Fitting a small helical binder to dihydroorotate dehydrogenase

A protein surface that mixes hydrocarbon side chains with charged groups and exposed backbone poses two problems at once. A binder must cover the nonpolar parts closely, and it must offer partners to the polar groups from which it displaces water. This site on dihydroorotate dehydrogenase from Bacteroides pyogenes, formed by helices and adjoining loops, was such a surface.

The target sequence was: MGLGVRAHGILIPQRLLGVKVDGIVGKKTLEALNAQDPDKFFQTVFDARKKFLQDITAGSVKRYEARIGRKATEKELLTHTNKRFLKGWLNRLNDLKRL

The starting design, a minibinder of 88 residues, was: MSRVERALRRLKRVARRLAKNRDSSASFLVDSIIRKIDETTDPKESFRSIYAYVFLFLDYFDDDDDDEVSRDLRELRRLFRWLRRQLA

Predicted structure:
Amino acid sequence: MGLGVRAHGILIPQRLLGVKVDGIVGKKTLEALNAQDPDKFFQTVFDARKKFLQDITAGSVKRYEARIGRKATEKELLTHTNKRFLKGWLNRLNDLKRL
Amino acid sequence: MSRVERALRRLKRVARRLAKNRDSSASFLVDSIIRKIDETTDPKESFRSIYAYVFLFLDYFDDDDDDEVSRDLRELRRLFRWLRRQLA
Repeated sequence: MGLGVRAHGILIPQRLLGVKVDGIVGKKTLEALNAQDPDKFFQTVFDARKKFLQDITAGSVKRYEARIGRKATEKELLTHTNKRFLKGWLNRLNDLKRL
Repeated sequence: MSRVERALRRLKRVARRLAKNRDSSASFLVDSIIRKIDETTDPKESFRSIYAYVFLFLDYFDDDDDDEVSRDLRELRRLFRWLRRQLA
């Protein structure tokens, strides 16, 4: 499913636009979007989405290492943390950016 | 009719199919895309006005279980990329 990660495709733009962050595309969201330079705005959106993905990965790593009481090996990171997904998430984001 | 005008017409048709029986955000996005294309006679202005909306629409959707939806998404992506190359 991945709805939490994908929902930020709407939530992050809404936050950057300063409108209600509800994940619902309505008139106020589109009016705010329409006021932007779209190339500059979507570059900012992609940067924010990349940071979000890196942050939830780092948070996942931090929580795992706290649980095991030591630094994790790379194998453990790719087995037990969001780091296993990060490359795929960034690849999908880059594919959308290239449109 | 020009190639760009045909592509915009096709984009409207594909987007309408994709929004069918979807949530209110998808419907509202597609209605807004169609309205903006219909509001102007200049294809370059049409594309500029809908660029962000189509991007948001595509990003909202993931691969679907339905083969028809997947085909329509691929078509929309192809049309968007082609229009961007012609009008950017």

All structures and binding changes described here were computed, not measured, with each outcome reflecting how a structure prediction model rated the interface. Each candidate was made from the best design so far, called the current lead, and compared with it.

The first candidate had leucine in place of Phe55, a residue of the binder's third helix that lay against the target's Phe42, Phe46 and Leu96. Predicted binding was improved, and this became the current lead. Leucine kept the contact with Phe42 and touched the target's Leu99 instead of the other two. The smaller side chain may have let the helix settle more comfortably on this nonpolar patch.

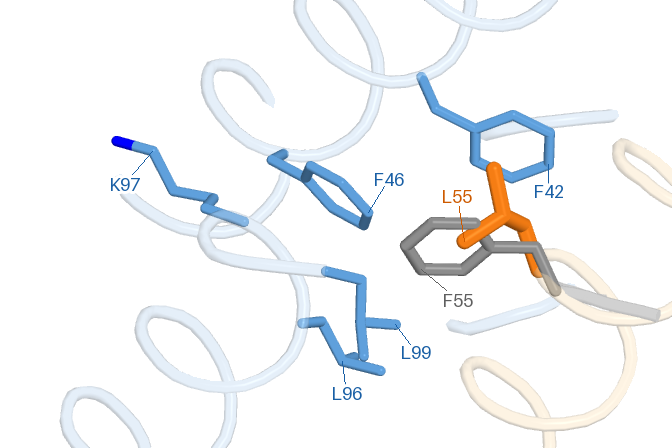
Leucine in place of binder Phe55 beside target Phe42, Phe46, Leu96 and Leu99, with the old side chain gray, the new one orange and target residues blue. In every panel, a dashed line is a polar contact in that particular model; the text goes by what most predictions agree on, which may be fewer bonds.

The next candidate combined tryptophan in place of Tyr51 with leucine in place of Arg77. Tyr51, in the third helix, touched the target's Pro38 and hydrogen-bonded to its Asp39, while Arg77, in the fourth, rested on its Leu99. This was a far poorer predicted binder. Tryptophan reached Pro38, Phe42 and Leu99 but made no bond to Asp39, and the new leucine still touched Leu99. The missing hydrogen bond was a plausible cause, though neither replacement was tested alone.

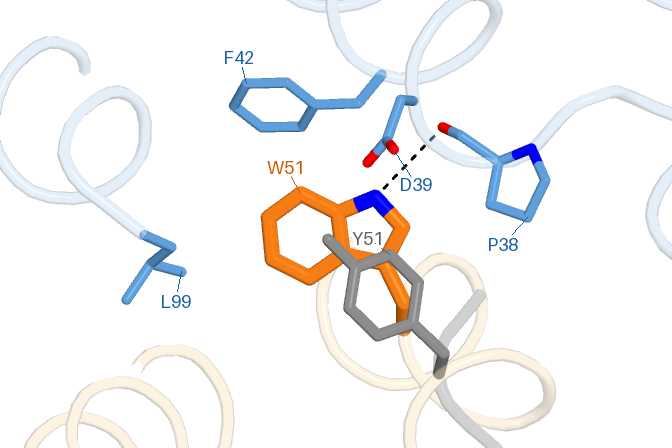
Tryptophan in place of binder Tyr51, with target Pro38, Asp39, Phe42 and Leu99.

Glutamate was then tried in place of Leu56, which projected from the third helix among the target's Ile10, Pro13, Val25 and Leu33. Predicted binding fell sharply, and the model could no longer place the binder with confidence. Burying a carboxylate among hydrocarbons would cost it its water and offer nothing in return.

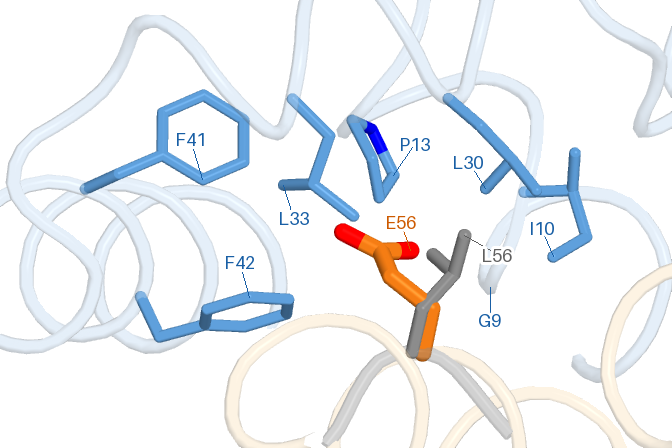
Glutamate in place of binder Leu56, laid onto the earlier design's pose, with target Ile10, Pro13, Leu33 and Phe42.

Another candidate carried valine in place of Ser25 and tryptophan in place of Leu58. The serine, in the second helix, hydrogen-bonded to the backbone of the target's Val25, and the leucine, in the third, touched its Leu96. Predicted binding was greatly reduced, and no reliable arrangement emerged. Valine's side chain cannot form a hydrogen bond, but the bulk of tryptophan could equally have been responsible.

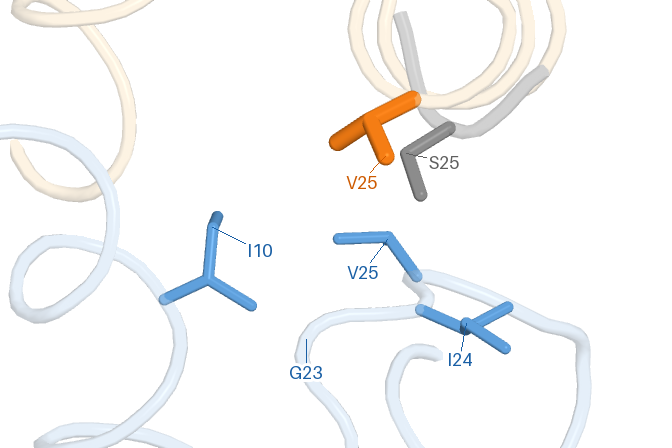
Valine in place of binder Ser25, with target Ile10, Gly23, Ile24 and Val25.

Tryptophan in place of Leu55 was paired with glycine in place of Arg81, in the fourth helix. Both original residues touched the target's Leu99, and Leu55 also met its Phe42. The result was a poorer predicted binder. Tryptophan spread across Phe42, Phe46, Leu96 and Lys97, glycine only grazed Leu99, and the binder's Tyr53 lost its hydrogen bond to the target's Asn34. A large ring may again have fitted less well than leucine, although glycine could also have loosened its helix.

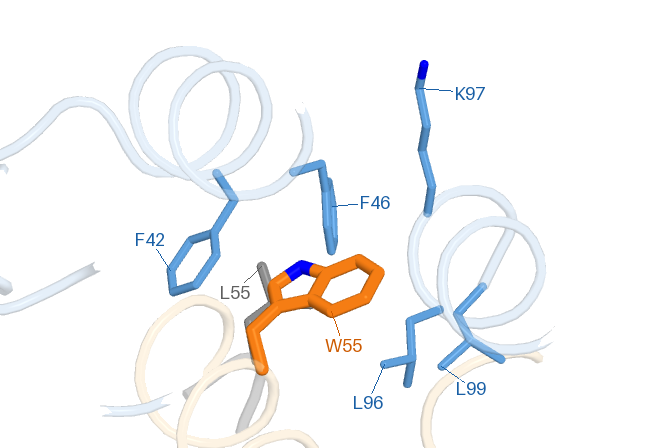
Tryptophan in place of binder Leu55, with target Phe42, Phe46, Leu96, Lys97 and Leu99.

Next came tyrosine in place of Ala52, which faced the target's Leu33 from the third helix, together with methionine in place of Leu58, the neighbor of the target's Leu96. Predicted binding dropped steeply, leaving the binder's position uncertain. A space suited to a methyl group might not have admitted a ring, but methionine's share remained unknown.

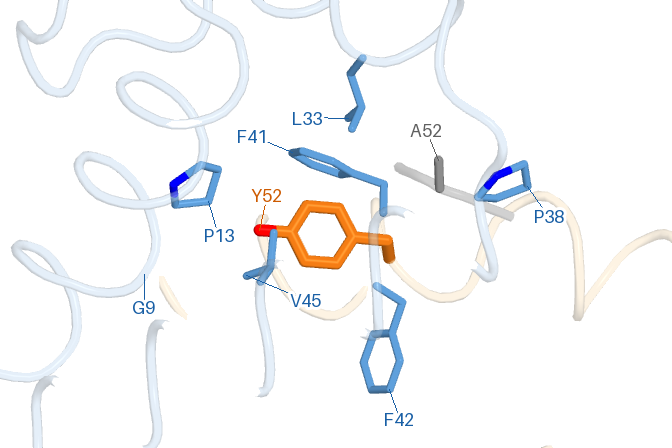
Tyrosine in place of binder Ala52, with target Pro13, Leu33, Pro38 and Phe42.

Lysine in place of Leu56 changed the residue seated among the target's Ile10, Pro13, Val25 and Leu33. It gave a much poorer predicted binder, with no dependable model of the complex. Taken with glutamate, this suggested that the pocket rejected charge of either sign.

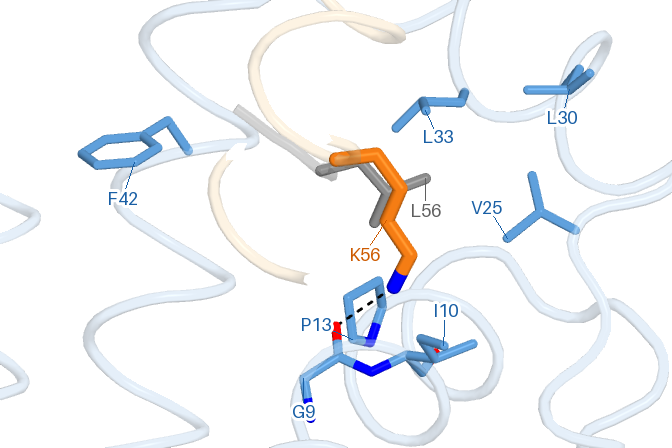
Lysine in place of binder Leu56, with target Ile10, Pro13, Val25 and Leu33.

A further candidate had tryptophan in place of Phe28 and phenylalanine in place of Leu58. Phe28, in the second helix, covered the target's Val25, Gly26, Lys27 and Leu30, while Leu58 touched its Leu96. Predicted binding was severely reduced, and the binder again found no convincing position. Either larger side chain could have crowded the interface. Every replacement of Leu58 had fared badly, but always alongside another.

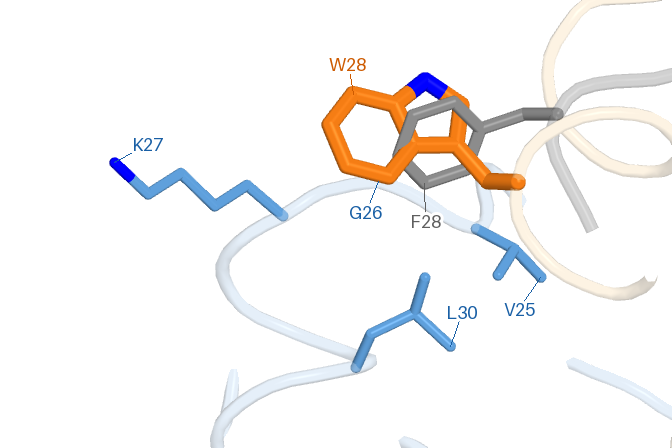
Tryptophan in place of binder Phe28, with target Val25, Gly26, Lys27 and Leu30.

Proline was introduced in place of Asp67, which lay early in the fourth helix and had no lasting contact with the target. Predicted binding was improved, and the candidate became the current lead. Proline made no steady contact either, so contacts did not explain the gain. Its rigid ring, often well tolerated at the start of a helix, may have steadied the binder's own fold.

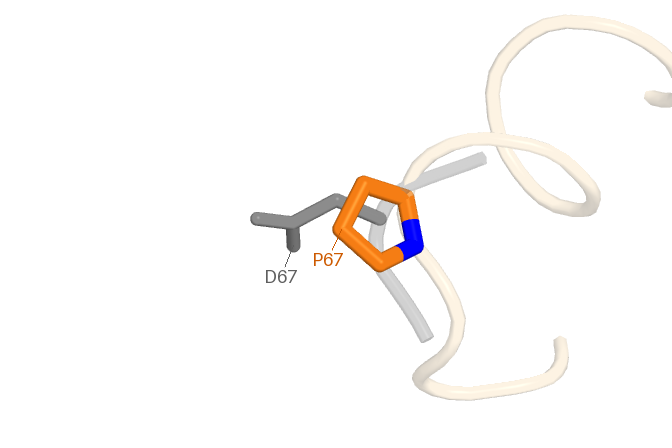
Proline in place of binder Asp67, with no target residue close enough to be drawn.

Isoleucine was then put in place of Leu56, which now touched the target's Ile10, Pro13, Val25, Leu33 and Phe42. Predicted binding was greatly reduced. Isoleucine kept Ile10, Pro13 and Leu33 but missed Val25 and Phe42, and the binder's Tyr53 and Tyr60 also lost contacts. Since the two isomers differ only in where they branch, the pocket apparently selected for shape as well as nonpolarity.

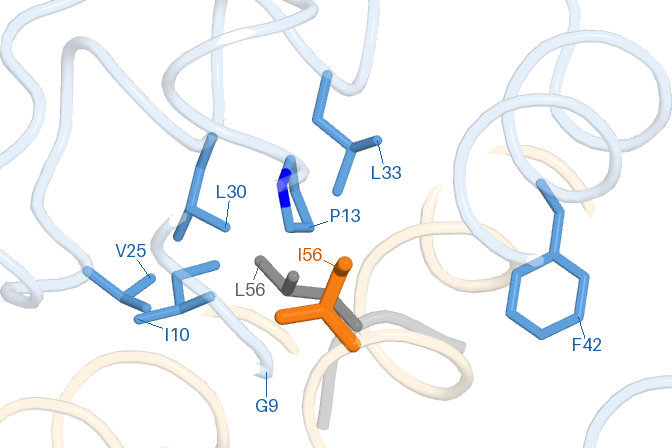
Isoleucine in place of binder Leu56, with target Ile10, Pro13, Val25, Leu33 and Phe42.

Phenylalanine in place of Tyr53 removed a hydroxyl from a third-helix residue that lay on the target's Leu30, Leu33 and Asn34 and hydrogen-bonded to Asn34. The candidate was a far poorer predicted binder. The ring kept its neighbors, but the bond was gone, the binder shifted, and its Tyr51 lost the bond to the target's Asp39. The hydroxyl probably helped hold the whole helix in register.

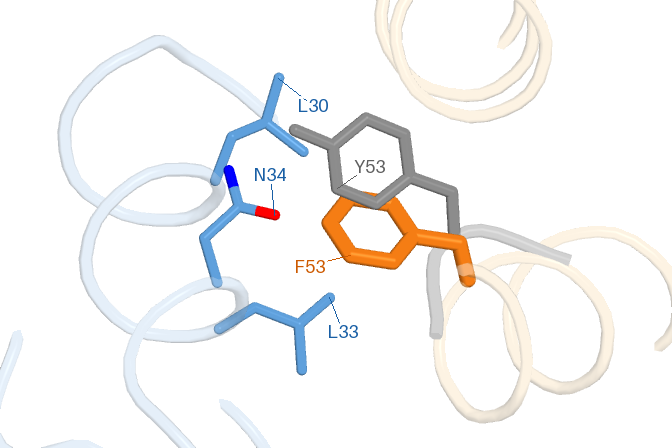
Phenylalanine in place of binder Tyr53, with target Leu30, Leu33 and Asn34.

Arginine was tried in place of Phe28, the ring covering the target's Val25, Gly26, Lys27 and Leu30. A large fall in predicted binding followed. Arginine hydrogen-bonded to the backbone of Val25 but gave up the ring's packing, and the binder's Tyr53 came away from the target's Asn34. In this lead, the new bond seemingly could not repay those losses.

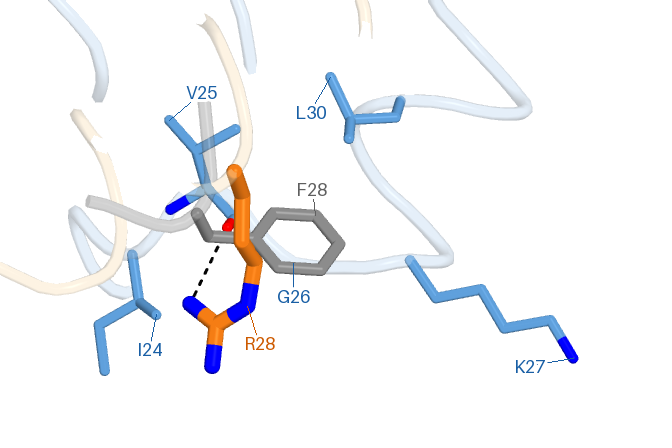
Arginine in place of binder Phe28, with target Val25, Gly26, Lys27 and Leu30.

Glutamine in place of Arg22 was combined with asparagine in place of Ser25. The arginine, in a loop, had no consistent target partner, while the serine bonded to the backbone of the target's Val25. This was a better predicted binder, and both replacements were carried forward. Asparagine bonded to the backbone of both Gly23 and Val25 and touched Ile24, while glutamine brushed the target's Arg6. The amide's extra hydrogen bond may have helped, as may the removal of a positive charge near Arg6.

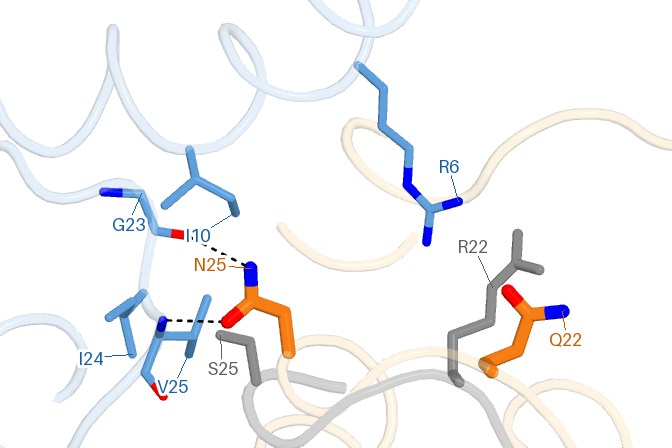
Asparagine in place of binder Ser25 and glutamine in place of Arg22, with target Arg6, Gly23, Ile24 and Val25.

Arginine in place of Phe28 then returned, accompanied by leucine in place of Phe61. Phe28 still covered the target's Val25, Gly26, Lys27 and Leu30, and Phe61, in a loop, made only glancing contact with its Arg92. Predicted binding was improved, making this the current lead. Arginine lay against Val25, and Leu61 formed a backbone hydrogen bond with Arg92. The leucine may have outweighed a cost at position 28, or the previously adopted replacements may have made the ring dispensable. The comparison could not separate these readings.

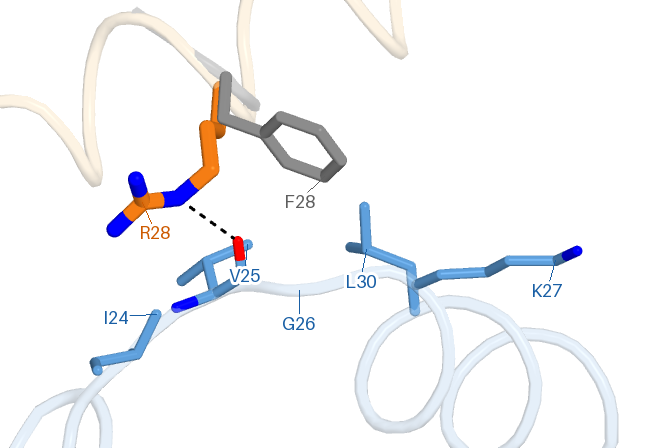
Arginine in place of binder Phe28, with target Ile24, Val25, Gly26, Lys27 and Leu30.

Phenylalanine in place of Tyr53 and isoleucine in place of Leu56 were next tested together. The tyrosine now bonded to the target's Asn34 and the backbone of its Leu30, and the leucine touched Ile10, Pro13, Leu33 and Phe42. Predicted binding was much reduced. Phenylalanine made neither bond, and isoleucine reached only Pro13 and Leu33. A new bond from the binder's Lys36 to Asn34 evidently did not compensate, and the result agreed with the separate tests of both replacements.

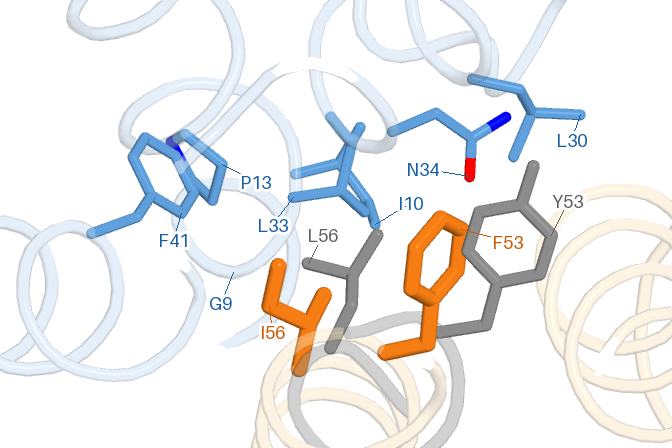
Isoleucine in place of binder Leu56 and phenylalanine in place of Tyr53, with target Ile10, Pro13, Leu30, Leu33 and Asn34.

Glycine was put in place of Asp59, a third-helix residue that formed a salt bridge with the target's Arg49, touched its Phe46 and Leu96, and made a backbone hydrogen bond with its Arg92. Predicted binding was essentially unchanged, and the current lead was kept. Glycine made only a backbone hydrogen bond with Arg49. The salt bridge may have been worth little, as often happens when water competes for both charges.

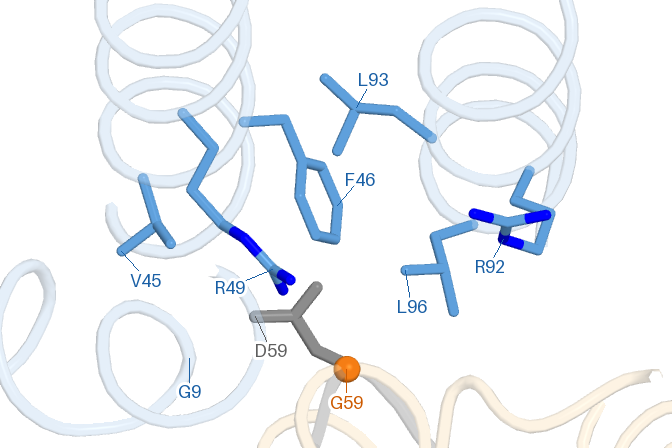
Glycine in place of binder Asp59, with target Phe46, Arg49, Arg92 and Leu96.

The best design overall carried Gln22, Asn25, Arg28, Leu55, Leu61 and Pro67. It was a far better predicted binder than the starting design, and its interface was modelled with confidence.

Its sequence was: MSRVERALRRLKRVARRLAKNQDSNASRLVDSIIRKIDETTDPKESFRSIYAYVLLFLDYLDDDDDPEVSRDLRELRRLFRWLRRQLA

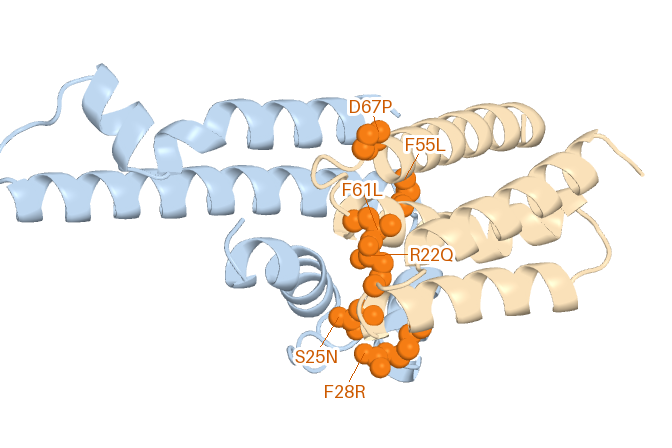
The whole final complex, with the target pale blue, the binder pale orange and the side chains that differ from the start as orange spheres.

The predictions favored a binder anchored by its third helix. Position 56 called for leucine against the target's Ile10, Pro13, Leu33 and Phe42, and position 53 for tyrosine, with its ring on Leu30 and Leu33 and its hydroxyl bonded to Asn34. At position 55, leucine was preferred to phenylalanine beside the target's Phe42. Evidence from paired replacements, and therefore less certain, favored keeping the binder's Tyr51 bonded to Asp39, a small residue at 52 and leucine at 58.

Around that core, the favored designs offered hydrogen bonds, from the binder's Asn25 to the backbone of the target's Gly23 and Val25, and from the binder's backbone near Leu61 to the target's Arg92. Proline at 67 helped without steady target contact, the salt bridge from Asp59 appeared dispensable, and arginine at 28 depended on its context. The predictions argued most clearly against charge or altered branching at 56 and loss of the hydroxyl at 53, and more tentatively against added bulk along the interface.